The target is a carboxypeptidase regulatory-like domain-containing protein from Planctomycetota.

Target sequence: MASLGLFLASGCSEGPELGIVSGTVKLQGQAVPFAYVMFQPVDPPGTYGAAYTKADGTYELRFSESRNGATLGKHQVKIRTASTDEIQVEDKNTGLMVTPELPKGYQGRLEFEFDRTVASGSNAHDFDLDPTKVPKPAKTSGTRRVRRAAFLP

Starting minibinder: MEILRRKLKLAEEIYLEVYELYEEGEIDLDDYKFEVQALIRLASENLRNAFGEEAEEAFEEFERFFRENEEEYKEAFEEFLRIFRRVIQ

The predicted pose of the binder on its target:
Amino acid sequence: MASLGLFLASGCSEGPELGIVSGTVKLQGQAVPFAYVMFQPVDPPGTYGAAYTKADGTYELRFSESRNGATLGKHQVKIRTASTDEIQVEDKNTGLMVTPELPKGYQGRLEFEFDRTVASGSNAHDFDLDPTKVPKPAKTSGTRRVRRAAFLP
Amino acid sequence: MEILRRKLKLAEEIYLEVYELYEEGEIDLDDYKFEVQALIRLASENLRNAFGEEAEEAFEEFERFFRENEEEYKEAFEEFLRIFRRVIQ
């Protein structure tokens, strides 16, 4: 009987302690919009934190639907830049599809990897992308005709 | 409300396209998982921006489902759509 009560009380686990993570993604000092930033914990493995960068290249990780941040400890960070087709937006004045301003040297959809550690409290993690150091191109030929930027707030 | 319904329809279209690419072998399982995770994150950000606290129960419901069904990315997206449709009505 007491063990059953303890079992029910264990359902009050609220998940792991998180650090708040924010920062910027840039390429040659210029903001990278609509890049997907994912912090995947590695030791121990677990639930990732992720976010898309805004037009100014800033991001703030979301851990779950109700919590921001990422678990404490070491993470493998994956950052995927978007193809120009993915970030086209409608110009309200003309109705034409346009690409927002992109950094010089922007090469479409690429995947970058970094290592970072998340501590309790607030964490600032900035990323400077270097397309000459990409381990390999992104595997997906992608959702060529799908304009995911329409989801941006 | 119509804007949110259009976004939900777009999310479903994107998912179907990603699933089709995976099923046809154009992308592998890792790429499929990554694309689905990214899509769920985009859709949930829109839900949070539109409804805030009104959708809190929906967020808790999905979070429990996802925790209990790790690695079931097709089922996770389908469940997210079901919840999102219910909130939008």
């Amino acid at each position: 009987m007491a063990s059953l009560g303890l079992f029910l009380a264990s359902g009050c686990s609220e998940g792991p302690e998180l650090g708040i993570v924010s920062g910027t993604v840039k390429l040659q000092g210029q903001a990278v919009p609509f890049a997907y930033v994912m912090f995947q914990p590695v030791d121990p493995p677990g639930t990732y934190g992720a976010a898309y960068t805004k037009a100014d290249g800033t991001y703030e990780l979301r851990f779950s639907e109700s919590r921001n941040g990422a678990t404490l400890g070491k993470h493998q960070v994956k950052i995927r830049t978007a193809s120009t087709d993915e970030i086209q937006v409608e110009d309200k004045n003309t109705g034409l599809m346009v690409t927002p301003e992109l950094p010089k040297g922007y090469q479409g959809r690429l995947e970058f990897e970094f290592d970072r550690t998340v501590a309790s409290g607030s964490n600032a993690h900035d990323f400077d992308l270097d397309p000459t150091k990409v381990p390999k191109p992104a595997k997906t030929s992608g959702t060529r005709r799908v304009r995911r930027a329409a989801f941006l707030p | 409300m119509e804007i949110l319904r259009r976004k939900l329809k777009l999310a479903e279209e994107i998912y179907l396209e990603v699933y089709e690419l995976y099923e046809e072998g154009e992308i592998d399982l890792d790429d499929y998982k990554f694309e689905v995770q990214a899509l769920i994150r985009l859709a949930s950000e829109n839900l949070r921006n539109a409804f805030g606290e009104e959708a809190e129960e929906a967020f808790e419901e999905f979070e429990r489902f996802f925790r209990e069904n790790e690695e079931e990315y097709k089922e996770a997206f389908e469940e997210f759509l079901r919840i999102f449709r219910r909130v939008i009505q």

Every structure here, and every rise or fall in binding, is computed rather than measured.

## Design 1: position 34

With F34W in the binder's second helix, predicted binding falls. The change enlarges an aromatic ring, but neither version settles into a reliable pose, so we have no contacts to explain it. The starting sequence remains the parent, our best design so far.

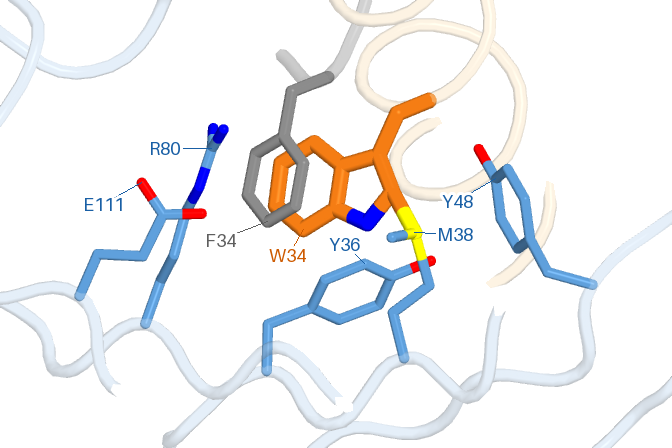
F34W near target Y36, M38 and R80, with the old side chain gray, the new one orange and target residues blue. Dashes in these pictures mark polar contacts in a single prediction; the discussion ignores those that don't recur across predictions.

## Design 2: position 38

What happens to predicted binding with A38L is that it goes down. Leucine adds bulk to the same helix, but the placement is still too uncertain to tell us why that hurts. We keep alanine.

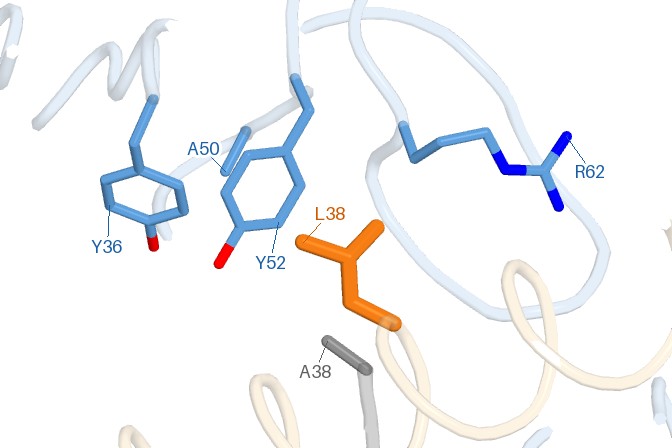
A38L near target Y36 and Y52, with the old binder laid onto the new pose.

## Design 3: position 41

For the R41L variant, we'd expect stronger binding than the parent's. A confident pose now appears, with the leucine, in helix 2, resting against target Y36, A50, A51, Y52 and R62. This largely nonpolar patch probably suits leucine better than arginine, whose charge could also repel R62. This becomes the parent.

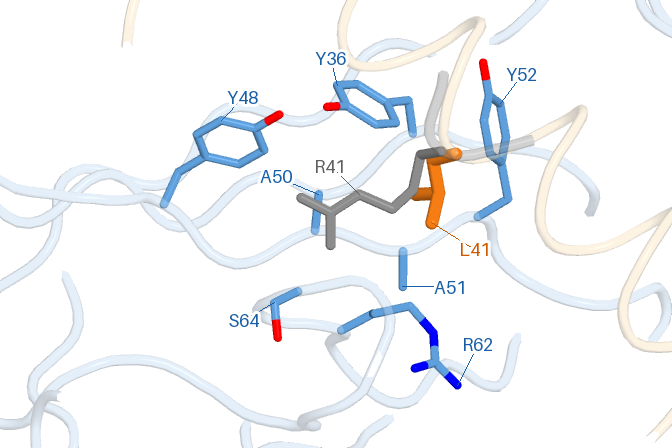
R41L among target Y36, A50, A51, Y52 and R62.

## Design 4: positions 24, 31 and 59

As long as E24R, D31E and F59R are included, the binder is predicted to underperform the parent. The pose becomes uncertain. In the parent, E24 has no steady partner, D31 forms a salt bridge with target K139, and F59, in helix 3, leans on target E65. Disturbing either contact could matter, and we take none of the changes.

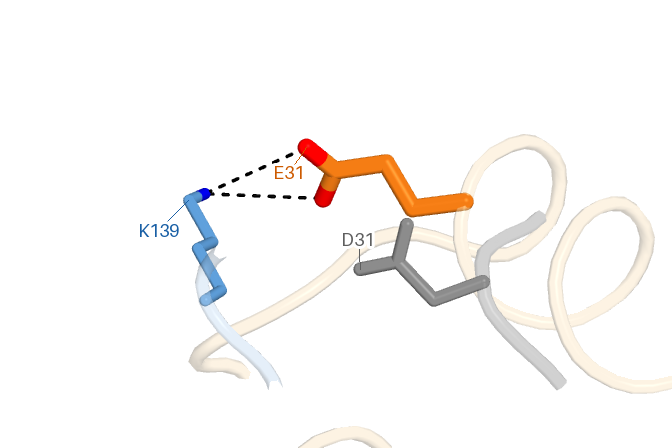
D31E beside target K139.

## Design 5: position 41

With L41W in place, predicted binding stays about level. Tryptophan covers leucine's patch and adds hydrogen bonds with target A50 and R62. Elsewhere, binder D28 and D31 lose their salt bridges to target K139, and binder E63 its hydrogen bond to target S64. Gains and losses may cancel, and leucine stays.

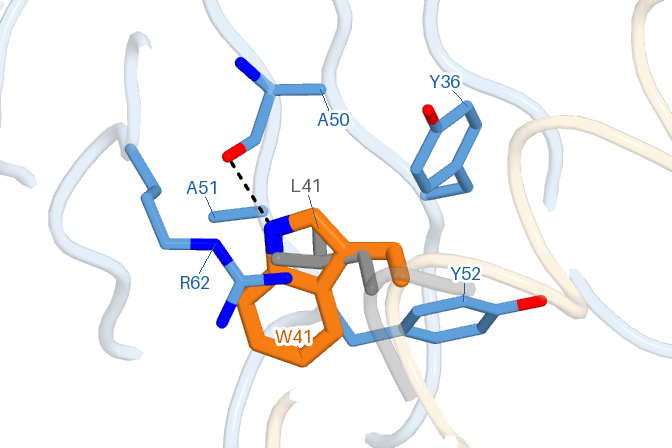
L41W against target Y36, A50, A51, Y52 and R62.

## Design 6: positions 34, 37 and 63

Combine F34W, Q37Y and E63N, and predicted binding goes down sharply. No dependable pose survives. The parent's F34 nestles among target Y36, M38, K78 and R80, its Q37 lies against Y48, and its E63 hydrogen-bonds to S64 and S66. Larger rings may crowd the interface, which would fit design 1, but the causes are entangled. The parent stands.

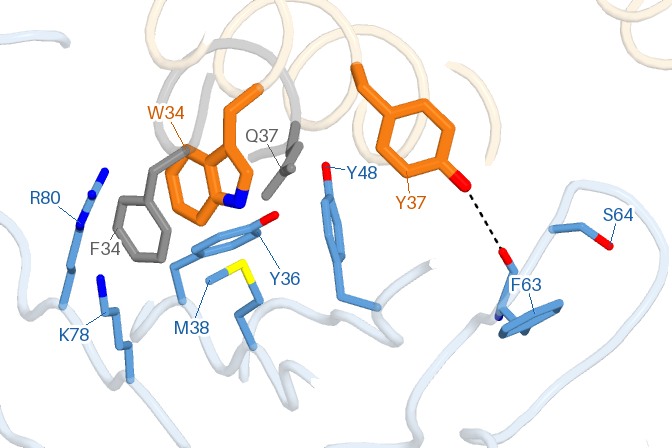
F34W and Q37Y near target Y36, M38, Y48, K78 and R80.

## Design 7: positions 37, 38 and 41

For the variant with Q37D, A38P and L41R, we'd expect much weaker binding than the parent's. Again the pose is unresolved. Arginine undoes the change from design 3, aspartate puts charge where glutamine met target Y48, and proline may distort the helix where alanine touched target Y36 and Y52. All are dropped.

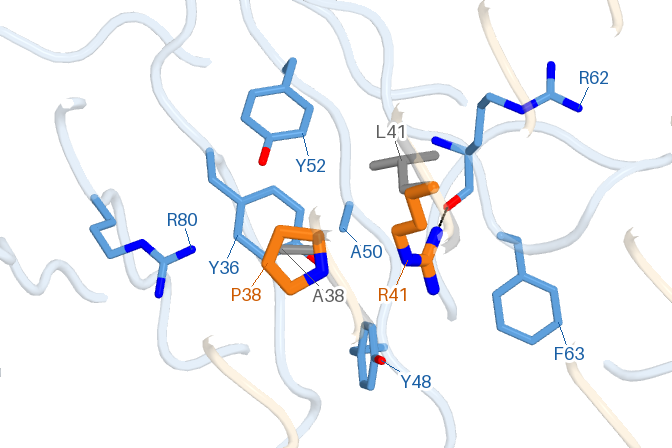
L41R and A38P near target Y36, A50, Y52 and R62.

## Design 8: positions 10, 29 and 38

As long as L10N, L29E and A38S are included, the binder should outbind the parent in the model. Serine stays against target Y36, gains a hydrogen bond to R80, and makes a backbone one with Y52. Binder position 10 gives up packing on target F151 and only grazes R148, while position 29 has no steady contact either way. A small hydroxyl beside arginine is a plausible reason for the gain, though it isn't tested alone. All three carry forward.

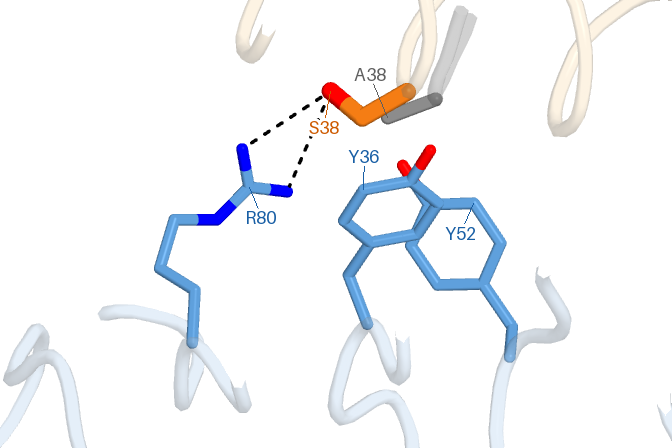
A38S with target Y36, Y52 and R80.

## Design 9: positions 35, 37 and 45

With E35S, Q37L and E45D in place, predicted binding falls steeply. Binder E35 bridges target R80 and R109, whereas serine manages only a hydrogen bond to R80. Leucine still meets target Y48, D45 trades packing on target F151 for a brush with Y52, and the pose shifts. The lost salt bridges are the likeliest cost. We keep the parent.

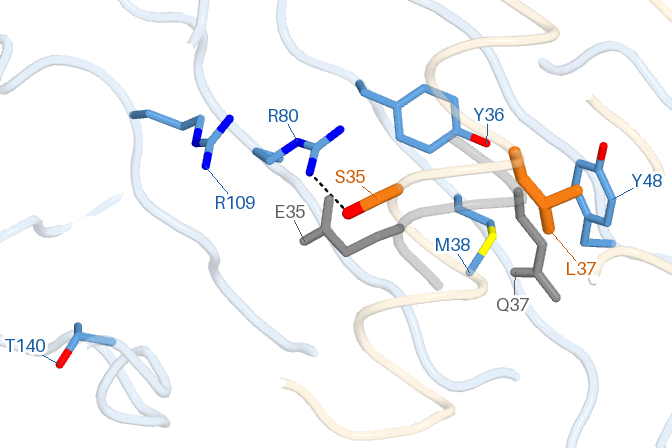
E35S and Q37L near target Y48, R80, R109 and T140.

## Design 10: positions 34, 35 and 42

What happens to predicted binding with F34E, E35R and L42E is that it drops a long way. The binder can no longer be placed with confidence. Charges replace both its F34 ring and the L42 that packs against target F34, Y52 and F151, while R35 would face the target arginines that glutamate attracted. Any of these could be costly, and none is kept.

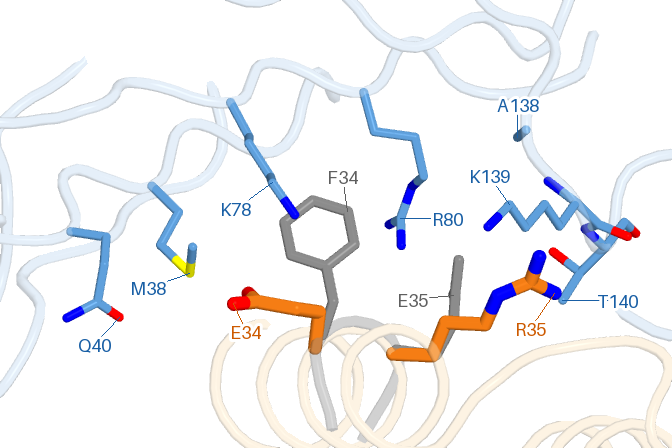
F34E and E35R near target M38, K78 and R80, with the variant laid onto the parent's pose.

## Design 11: position 37

For the Q37S variant, we'd expect binding on par with the parent's. Serine keeps the contact with target Y48 and adds a hydrogen bond to Y36. As the pose shifts, binder E20 pairs with target R144 and binder L42 reaches L152, but binder R48 leaves target R62. The trade looks even, so the parent stays.

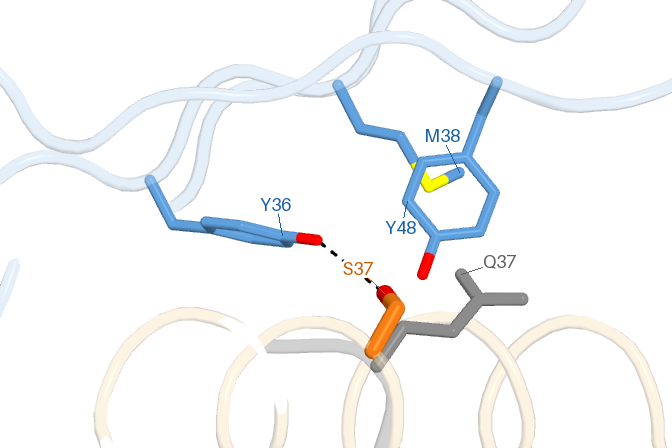
Q37S beside target Y36, M38 and Y48.

## Design 12: positions 37, 49 and 76

As long as Q37S, N49K and A76I come together, the binder is predicted to outbind the parent by a wide margin. S37 again bonds to target Y36. In the shifted pose, binder E17 and K33 gain hydrogen bonds to target S141 and Q40 respectively, and binder D31 pairs with target K78.

Since Q37S alone makes little difference, the gain seems to need at least one of the other changes. Neither position has a steady target contact, so they may act through the binder's own helices. This is our new parent.

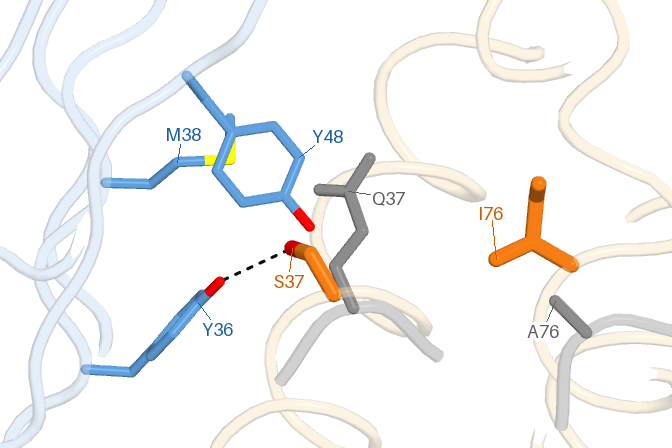
Q37S and A76I, with target Y36, M38 and Y48.

## Design 13: positions 16, 21 and 33

With L16G, L21V and K33H in place, predicted binding falls a great deal. Histidine keeps lysine's packing on target Y48 but loses its bond to Q40. Binder positions 16 and 21 have little or no target contact, though glycine may loosen helix 1. The pose moves, and binder E17 lets go of target S141, as does binder Y73 of Y48. We discard the set.

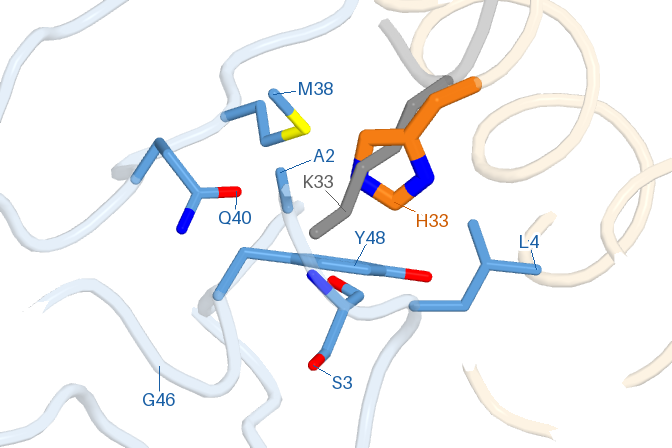
K33H near target Q40 and Y48.

## Design 14: positions 35, 59 and 73

Bring in E35D, F59W and Y73H, and predicted binding goes down markedly. The shorter aspartate holds target R80 but loses R109 and T140, suggesting that reach matters as well as charge. In the altered pose, W59 only skims target E65, and H73, in helix 4, loses tyrosine's packing and hydrogen bond with target Y48. The blame may be shared, and the parent stands.

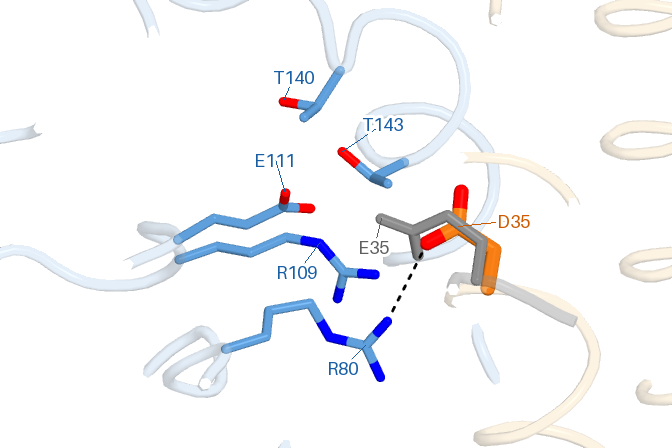
E35D near target R80, R109, E111 and T140.

## Design 15: positions 17, 18 and 41

For the variant with E17D, V18T and L41E, we'd expect far weaker binding than the parent's. E41 keeps target Y36 but abandons A50, A51, Y52 and R62 for Y48, consistent with that patch disfavoring either charge. D17 loses target S141 and R144, T18 loses a faint touch on T140, and the displaced binder breaks its D31 salt bridges. Nothing carries forward.

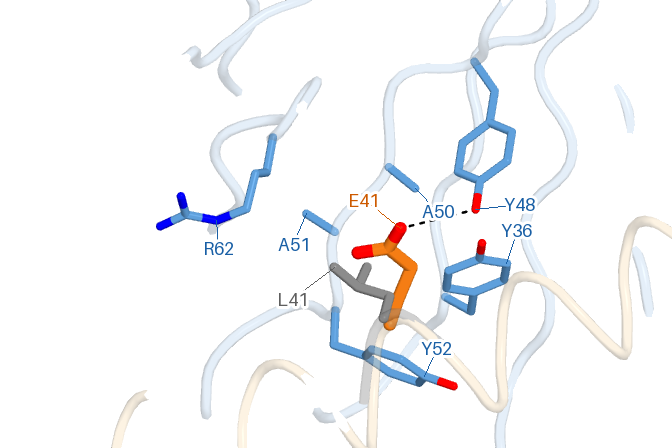
L41E near target Y36, Y48, A50 and Y52.

## Design 16: positions 13, 51 and 60

As long as E13D, F51L and E60R are included, we expect the binder to outbind the parent. None of these positions contacts the target steadily, before or after. Binder E63 gains packing on target S64 and E65 and a hydrogen bond to the S66 backbone, while binder Y73 loses its bond to Y48. Any benefit is probably indirect. We adopt all three.

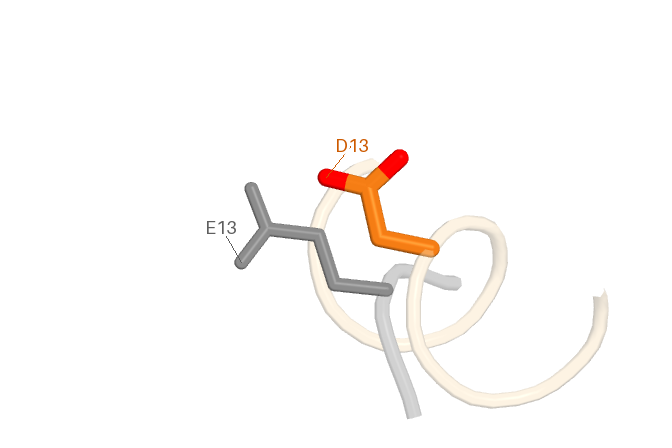
E13D, with no target residue close enough to draw.

## Design 17: positions 42, 48 and 49

With L42D, R48H and K49L in place, predicted binding falls. Aspartate keeps target Y52 but loses leucine's contact with target F34. Histidine eases the like-charge encounter with target R62, yet reduces a salt bridge with E65 to a hydrogen bond. Position 49 still has no steady contact. The pose shifts and binder E63 loses bonds to target S64 and S66, so several losses may add up. We keep the parent.

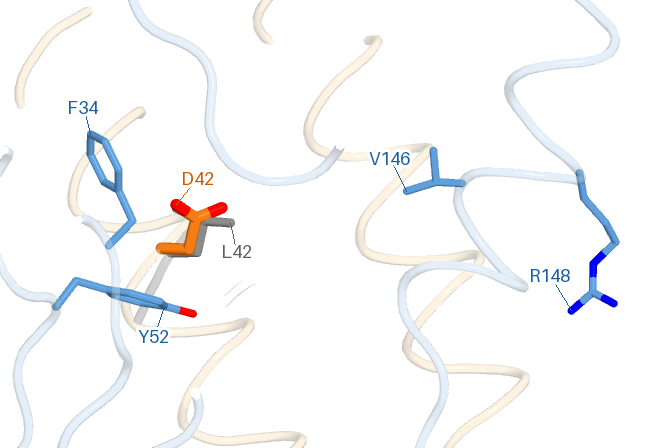
L42D near target F34 and Y52.

## What this target wants

The best design overall is design 16, predicted to bind far better than the start.

Final sequence: MEILRRKLKNAEDIYLEVYELYEEGEIDEDDYKFEVSSLILLASENLRKALGEEAEEAFREFERFFRENEEEYKEIFEEFLRIFRRVIQ

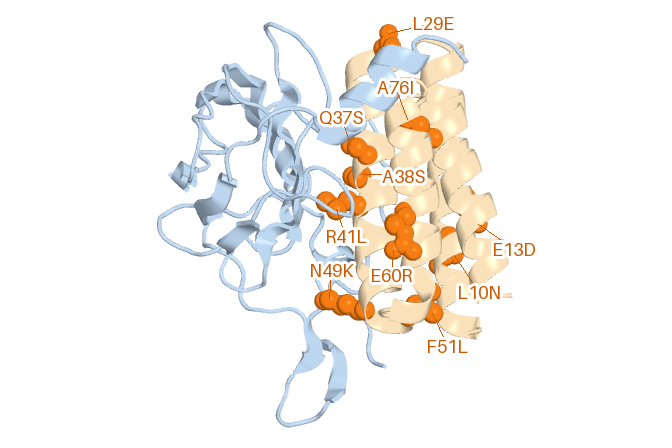
The final complex, target pale blue and binder pale orange, with side chains that differ from the start as orange spheres.

The predictions favor a binder whose second helix lays nonpolar side chains across the target's strands. The clearest case is position 41, where leucine covers target Y36, A50, A51 and Y52, and tryptophan does about as well. Beside it, binder F34 sits on target Y36, M38, K78 and R80, and binder L42 on target F34 and Y52. Small serines at 37 and 38 supply hydrogen bonds, though S37 gives no gain alone.

Around this core, the models favor matched charges: binder E35 with target R80 and R109, D31 with K78 and K139, E17 with R144, and R48 with E65. Binder K33 bonds to target Q40, binder F66 and Y73 rest on target Y48, and binder F59 and E63 meet the loop from S64 to S66.

They argue against charge at binder positions 34, 41 and 42, tryptophan at 34, leucine or proline at 38, and shortening or reversing the charge of E35. Most of that evidence comes from grouped changes, so it is suggestive for any single residue. Positions away from the interface also deserve attention, since changing them can improve predicted binding too.